Substitutions in an antibody Fv modelled against a 2Fe-2S ferredoxin-type protein

The target was a 2Fe-2S ferredoxin-type domain-containing protein from Acidobacteriota.

Target sequence: MFATPPAEIFEPYERLIPIEVLGRVVYVPENNVILRGFQFLDMEGISYGDFCWNGDCTNCQIRYFRPGEDRERPALSCRIRVREGMRIVGLSPHIRLRCLSGSEPPSSLTAASG

Starting Fv, numbered sequentially along each chain: VH: QVQLVQSGAEVKKPGASVKVSCKASGYTFTDYYINWMRQAPGQGLEWMGWINTDSGSTTYADKFQGRVTFTLDTSISTAYMELSRLRSDDTAVYYCARLNQRLGGIFDYWGQGTLVTVSS VL: DVVMTQSPLSLPVTLGQPASISCRSSQSLLVGDGNNYLHWYLQKPGQSPQLLIYLASKRASGVPDRFSGSGSGTDFTLKISRVEAEDVGVYYCMQILISPATFGQGTKLEIK

In silico complex, binder last:
């Protein structure tokens, strides 16, 4: 639980920008890492989650597409800044976003079955 | 003096398509997304999706996925919404609106609306 | 989808009296920056919608101070301290933070 106003943990921003997460477009603050954008959407779920915030663990791992690209990439969401138009198609099981419950599973994560 | 001016009313038969234009003026067209909403007679507002006027990237509400297409002509600062395979329950006033991302995601300017009537 | 539920759906009000409109969202609109991402629009008869209140409580430019917004999380209220004839129309709450953007059903305010 933070003693300071929640907005102070975010890098300064003026705009909310759209990114896609599990098939659903959400708005997150610009100029912040992706995991901070998840925290913006679900403060409790991310703040009390098991995350190192420094790249030492893989609990914040995601799979995503850069804006306008068709190549799926792995990333640590604590290390990669949001970009307008990103498409996040897979989340580590440690990332639980209550605002997105019932979202479509990413099709690219099922490719291991073929 | 931001303005969004839409094309005129249309009457269509079921199965046809309609294309509504939305011409913007008074601001830099590519700085703001254009969103499309509709409102059936006596009903509430329903969001259809948006287009990024800079990149052309689109998002469609699931209900309209596969039937709606948003396009642009940036040389005349105009956005278009095309809805295909029309049904009688597509009868509605269709609105374009500018999204202002700096005020928390609000529609600060709206077109005047375009009535589309679908009847046999 | 984030479901926005308004009450009442029909609101007859005597001129000069207060009015209150409720909006409940199916999930919290209070996000990590401390703001509530809930907006209010008015659609006057025969017109396009217009913004009244953004971020739950902030009045849009040109909106009279008899309009106020309050609430947090999932429960929000729009109040008109003294209803005037030009306030007739349909009031909508709206969120766009999580696609699809969703509106409440609308509250039709009429002078009785």
């Amino acid at each position: 639980m933070f003693a300071t106003p929640p907005a102070e943990i975010f890098e300064p921003y003026e705009r909310l920008i759209p990114i896609e997460v599990l098939g659903r477009v959400v708005y997150v603050p610009e100029n912040n890492v992706i995991l901070r954008g998840f925290q913006f959407l679900d403060m409790e779920g991310i703040s009390y989650g098991d995350f190192c915030w420094n790249g030492d663990c893989t609990n914040c791992q995601i799979r995503y597409f850069r804006p306008g690209e068709d190549r799926e990439r792995p990333a640590l969401s604590c290390r990669i800044r949001v970009r307008e138009g990103m498409r996040i198609v897979g989340l580590s099981p440690h990332i639980r976003l209550r605002c997105l419950s019932g979202s479509e599973p990413p099709s690219s994560l099922t490719a291991a079955s073929g | 003096q931001v303005q969004l001016v839409q094309s005129g009313a249309e009457v269509k038969k079921p199965g046809a398509s309609v294309k509504v234009s939305c011409k913007a003026s008074g601001y830099t067209f590519t700085d703001y997304y254009i969103n499309w909403m509709r409102q059936a007679p006596g009903q509430g507002l329903e969001w259809m999706g948006w287009i990024n006027t800079d990149s052309g990237s689109t998002t469609y509400a699931d209900k309209f996925q596969g039937r709606v297409t948003f396009t642009l002509d940036t040389s005349i600062s105009t956005a278009y919404m095309e809805l295909s395979r029309l049904r009688s329950d597509d009868t509605a006033v269709y609105y374009c609106a500018r999204l202002n991302q700096r005020l928390g995601g609000i529609f600060d300017y709206w077109g005047q609306g375009t009535l589309v009537t679908v009847s046999s | 989808d984030v479901v926005m539920t308004q009450s009442p759906l029909s609101l007859p009000v005597t001129l000069g009296q207060p009015a209150s409109i409720s909006c409940r969202s199916s999930q919290s609109l209070l996000v990590g920056d401390g703001n509530n991402y809930l907006h209010w629009y008015l659609q006057k008869p025969g017109q396009s919608p217009q913004l009244l209140i953004y971020l739950a409580s902030k009045r849009a430019s040109g909106v009279p101070d008899r309009f106020s917004g309050s609430g947090s999380g999932t429960d929000f209220t729009l109040k008109i301290s003294r209803v005037e004839a030009e306030d007739v129309g349909v009031y909508y709450c709206m969120q766009i933070l999580i696609s699809p953007a969703t509106f409440g059903q609308g509250t039709k305010l009429e002078i009785k």

All structures and outcomes reported here were computed, and none rests on a measurement.

The first trial, VH p.Gln101Tyr, replaced a CDR-H3 glutamine that hydrogen-bonded to target Arg15 and to the backbone of target Leu16. The calculation strongly disfavored it relative to the starting design, which remained the current lead. No reliable binding geometry emerged. A bulky, rigid ring probably could not reproduce the bonds made by the slender glutamine amide.

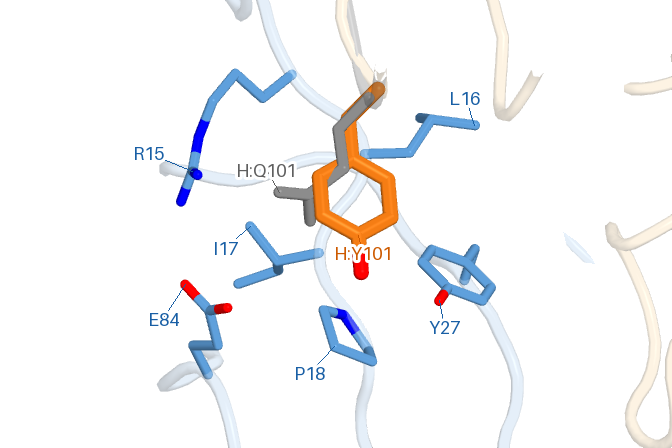
VH p.Gln101Tyr is overlaid on the earlier pose near target Arg15, Leu16 and Tyr27, with the old side chain gray, the new one orange and target residues blue. Throughout, dashed lines are the polar contacts of just the one model drawn; the discussion ignores those that don't recur across predictions.

In CDR-L1, VL p.Tyr37Trp enlarged an aromatic residue that rested against target Leu16 and Phe40. This substitution was also strongly disfavored, and the complex could not be modelled with confidence. The space beside these hydrophobic residues may have suited a single ring but not the wider indole.

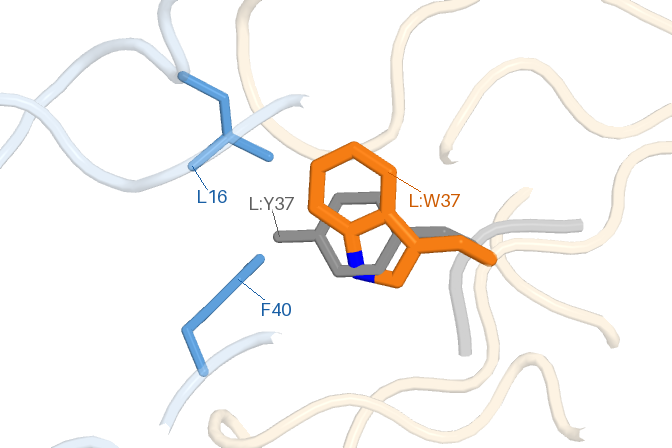
VL p.Tyr37Trp is shown with target Leu16 and Phe40.

VL p.Ser99Thr added a methyl group to a CDR-L3 serine that lay against target Val25 and used its backbone to hydrogen-bond with target Arg24 and Val25. The calculation was indifferent, and serine was kept. Threonine preserved the packing and backbone pairing with Val25 and exchanged the Arg24 bond for another to the Val25 backbone. Target Tyr27 gained contact with VH Trp50 and lost its packing with VL Leu97. Pairing along this target strand apparently tolerated a small addition to the side chain.

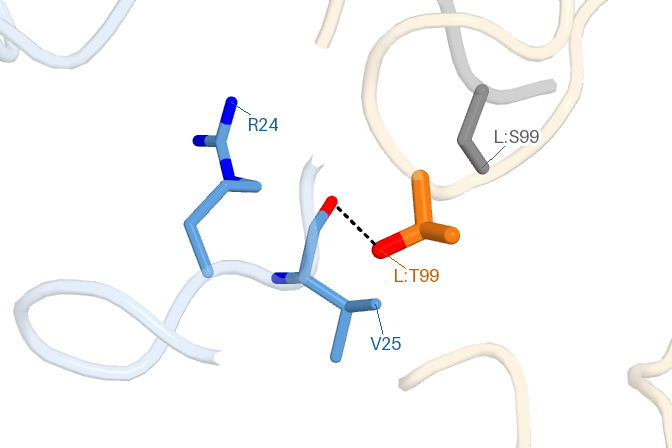
VL p.Ser99Thr is shown beside target Arg24 and Val25.

VL p.Leu97Met altered a CDR-L3 leucine that touched target Tyr27 and Leu41 and paired with the Tyr27 backbone. It was neither favored nor disfavored, so the current lead stood. Methionine kept the backbone bond and contacted target Leu16, Tyr27 and Phe40. A flexible hydrophobic chain of similar volume seemed to offer different but equivalent packing.

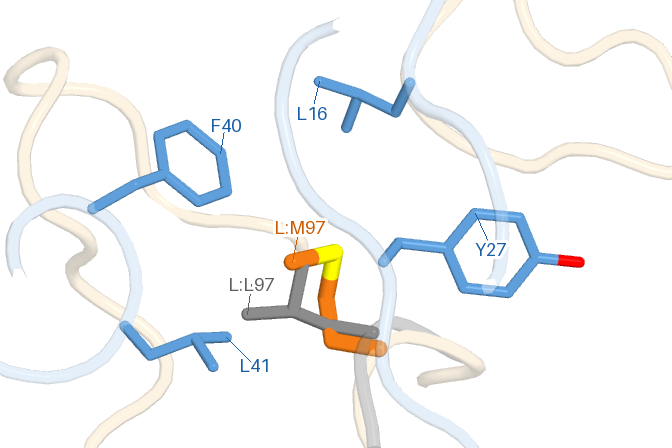
VL p.Leu97Met is shown among target Leu16, Tyr27, Phe40 and Leu41.

VL p.Leu97Phe put an aromatic ring in place of the same leucine, next to target Tyr27 and Leu41. The calculation disfavored the change. Without a trustworthy model of the complex, new contacts could not be assigned, but phenylalanine may have been too broad and stiff for a site that accepted leucine and methionine.

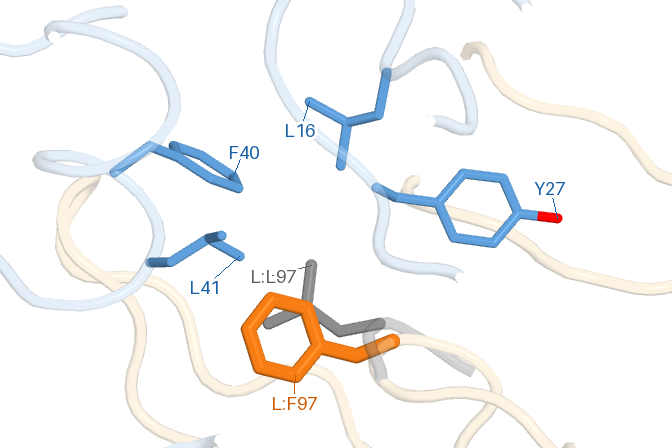
VL p.Leu97Phe is shown among target Leu16, Tyr27, Phe40 and Leu41.

The CDR-H3 arginine replaced in VH p.Arg102Pro formed a salt bridge with target Glu14 while lying against the similarly charged target Arg15. Proline was heavily disfavored and gave no dependable placement of the Fv. It removed the positive charge and the backbone NH while restricting the loop's shape, and any of these could have contributed.

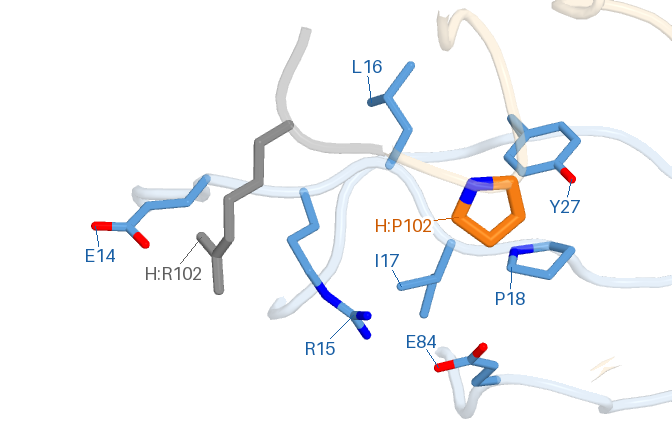
VH p.Arg102Pro is overlaid on the earlier pose near target Glu14, Arg15 and Leu16.

VL p.Asp33Tyr exchanged a CDR-L1 aspartate that hydrogen-bonded to target Tyr13 and touched target Phe40. The variant was strongly disfavored by the calculation, and its binding geometry was uncertain. Loss of a compact hydrogen-bond acceptor, perhaps compounded by crowding from the ring, was a plausible cause.

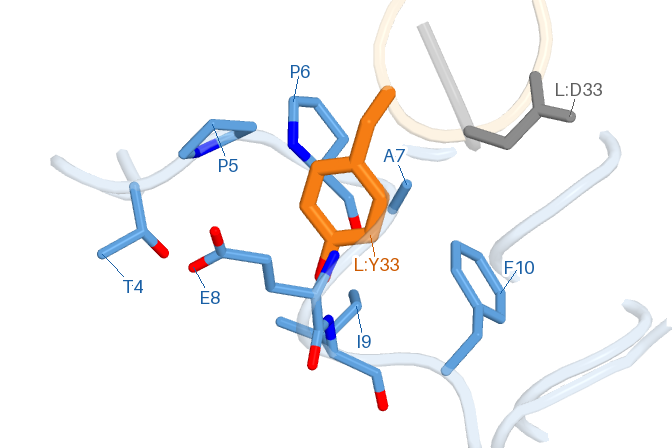
VL p.Asp33Tyr is overlaid on the earlier pose beside target Thr4 through Phe10.

Nearby, VL p.Val31Ala shortened a CDR-L1 side chain in contact with Phe40, on a target helix. The calculation strongly favored this substitution, and the variant became the current lead. Alanine still touched Phe40 and no new interaction appeared, so the contacts did not explain the gain.

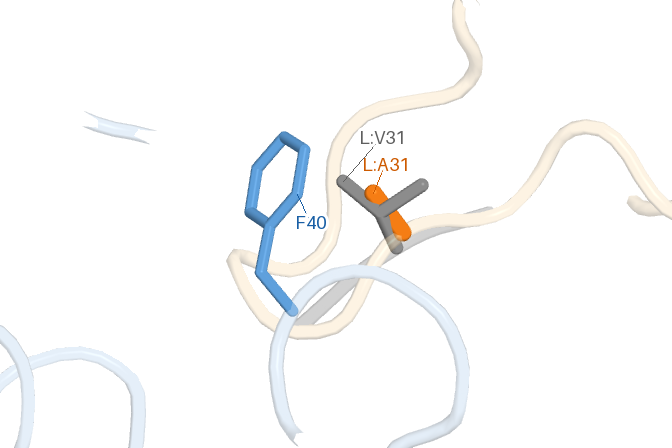
VL p.Val31Ala is shown with target Phe40.

On that background, VL p.Ser99Arg introduced a long, charged side chain where serine packed against target Val25 and paired with its backbone. Arginine was disfavored by a wide margin, and no convincing complex was obtained. Its length may have disturbed the close approach of the backbones, and its charge may have been repelled by nearby target Arg24.

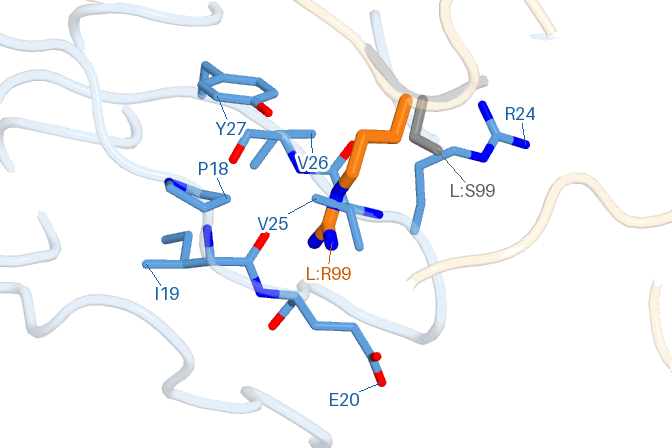
VL p.Ser99Arg is overlaid on the earlier pose near target Arg24, Val25, Val26 and Tyr27.

VH p.Gly105Leu added a side chain at a CDR-H3 position that had made no consistent contact with the target. It was favored by the calculation and joined VL Ala31 in the current lead. The leucine reached target Leu16 and Tyr27, probably covering hydrophobic strand surface that glycine could not.

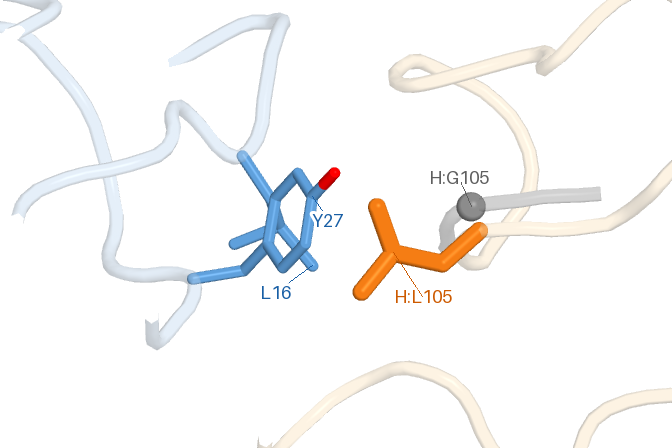
VH p.Gly105Leu is shown with target Leu16 and Tyr27.

VH p.Gln101Gly removed the side chain of a residue that, in the current lead, lay against target Arg15 and bonded to the target Leu16 backbone through both its main chain and its side chain. The calculation strongly disfavored it. Only the main-chain bond survived. Together with the tyrosine result, this suggested a need for the reach and polarity of glutamine, although glycine may also have loosened the loop.

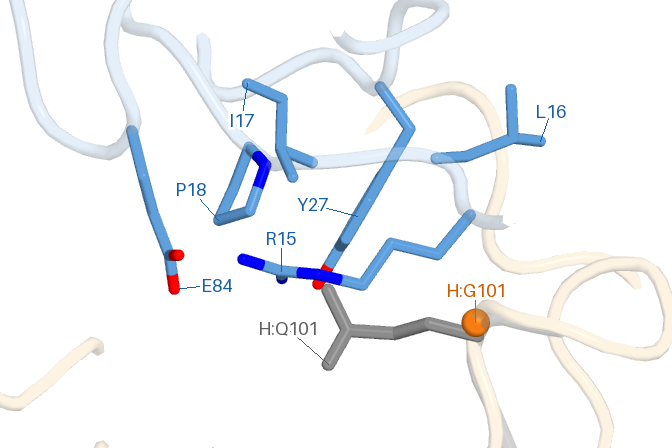
VH p.Gln101Gly is shown near target Arg15, Leu16, Ile17 and Pro18.

VL p.Asp33Val placed a branched, nonpolar residue where aspartate engaged target Tyr13 and Phe40. This variant was disfavored. Valine lost both partners and lay against target Ala7 and Phe10, while the packing of VL Leu97 shifted from target Tyr27 to Leu41. The new hydrophobic contacts apparently did not make up for the aspartate's hydrogen bond, consistent with the tyrosine trial at this position.

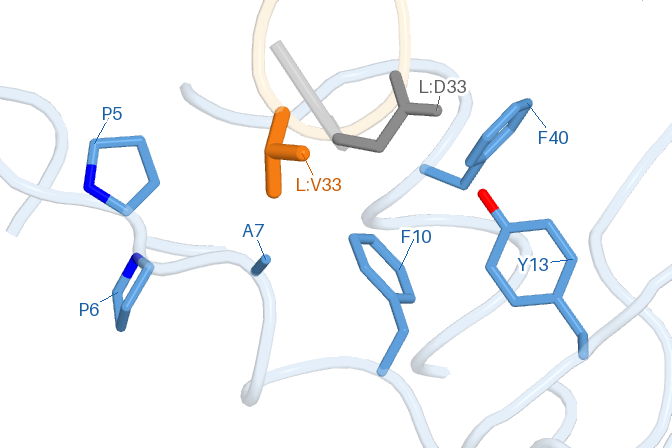
VL p.Asp33Val is shown with target Ala7, Phe10, Tyr13 and Phe40.

In CDR-L3, VL p.Ile96Val trimmed a residue that only grazed target Tyr27. The calculation showed no clear preference, and isoleucine was retained. Valine made steadier contact with Tyr27, but this seemed to add little at a ring already engaged by several other Fv residues.

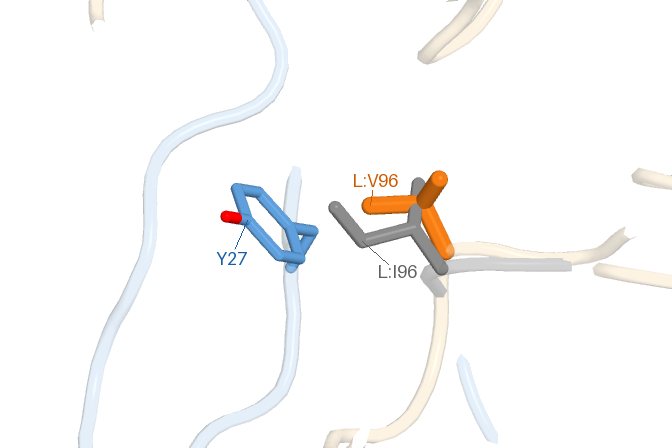
VL p.Ile96Val is shown beside target Tyr27.

VL p.Ser99Met replaced the serine paired with target Val25 by a long, uncharged residue. The substitution was disfavored by the calculation. Methionine kept the Val25 interactions, reached target Tyr27 and bonded through its backbone to target Arg24, but VH Trp50 lost its hydrogen bond to Tyr27. As with arginine, a long side chain may have disturbed its surroundings in a way that threonine did not, outweighing the added contacts.

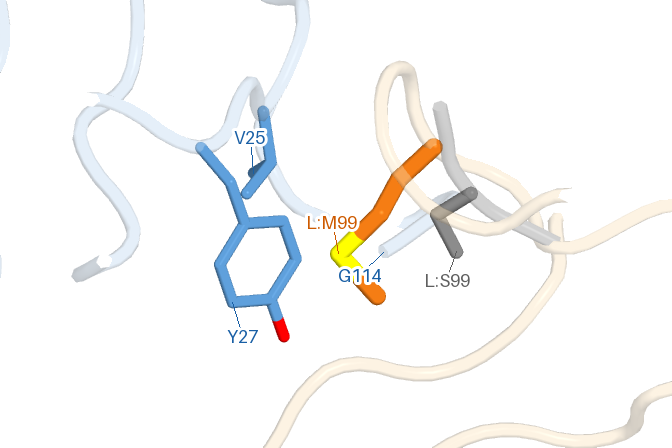
VL p.Ser99Met is shown with target Val25 and Tyr27.

VH p.Arg102Lys changed the basic residue that lay against target Glu14 and Arg15 and formed a salt bridge with the former. The outcome was essentially neutral, and arginine stayed. Lysine kept the packing and the salt bridge, without the close approach of like charges at Arg15. Set beside the proline result, this suggested that either long, positive side chain could serve.

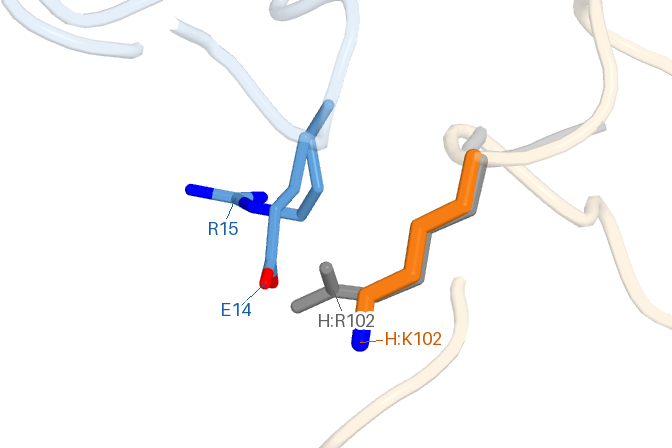
VH p.Arg102Lys is shown with target Glu14 and Arg15.

VL p.Ala31Thr introduced a small polar residue where alanine touched target Phe40. The calculation neither favored nor disfavored it, leaving alanine in place. Threonine still contacted Phe40, while VL Leu97 lost its packing against target Tyr27. Because threonine resembles valine in shape, size alone seemed unlikely to explain the earlier gain from alanine, although this comparison was made with VH Leu105 present.

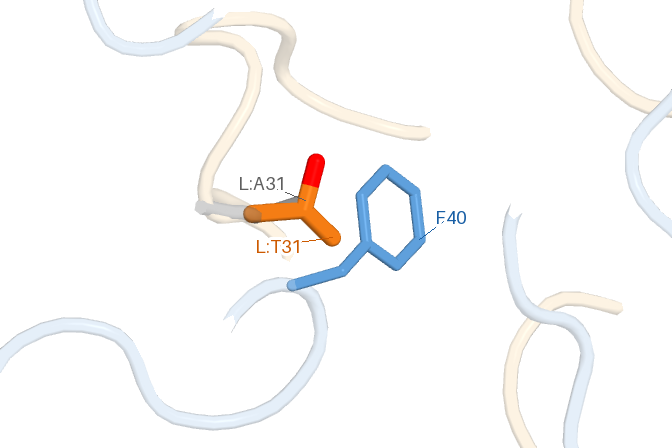
VL p.Ala31Thr is shown with target Phe40.

The best design overall was VL p.Val31Ala + VH p.Gly105Leu. The calculation strongly favored it over the starting Fv, and its interface was predicted with confidence.

Final sequence: VH: QVQLVQSGAEVKKPGASVKVSCKASGYTFTDYYINWMRQAPGQGLEWMGWINTDSGSTTYADKFQGRVTFTLDTSISTAYMELSRLRSDDTAVYYCARLNQRLGLIFDYWGQGTLVTVSS VL: DVVMTQSPLSLPVTLGQPASISCRSSQSLLAGDGNNYLHWYLQKPGQSPQLLIYLASKRASGVPDRFSGSGSGTDFTLKISRVEAEDVGVYYCMQILISPATFGQGTKLEIK

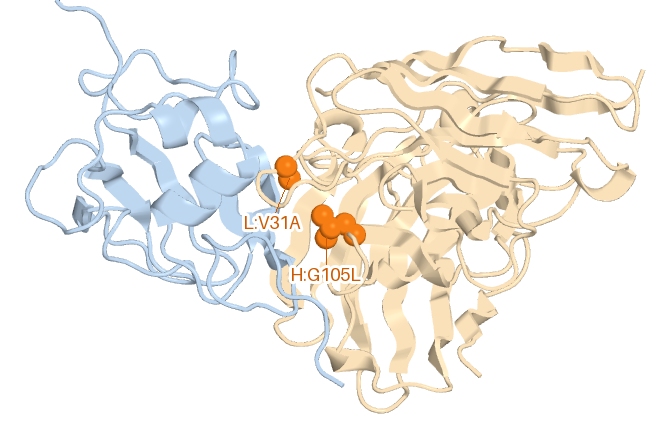
The whole final complex is shown with the target pale blue, the Fv pale orange, and the side chains from VL p.Val31Ala + VH p.Gly105Leu as orange spheres.

Overall, the predictions favored a binder that covered target Leu16, Tyr27 and Phe40 with closely fitting hydrophobic side chains. Leucine was preferred to glycine at VH 105, where it joined VH Leu99 on Tyr27. Leucine or methionine suited VL 97, and tyrosine suited VL 37. At VL 31, alanine was much preferred to valine, and threonine did about as well as alanine. Backbone pairing framed this patch, linking VL Leu97 to target Tyr27, VL Ser99 to target Val25 and VL Gly32 to target Phe40, with a small serine or threonine fitting VL 99.

Along the target segment from Tyr13 to Leu16, the predictions favored specific polar partners: aspartate at VL 33, glutamine at VH 101, and arginine or lysine at VH 102. VH Tyr33, VH Trp50, VL Gln27 and VL Ile98 completed the modelled interface but, like VH Leu99 and VL Gly32, were not varied. The changes to avoid for predicted binding were larger rings at VL 37 and VL 97, long side chains at VL 99, proline at VH 102, and replacements that gave up the side-chain hydrogen bonds of VH Gln101 or VL Asp33.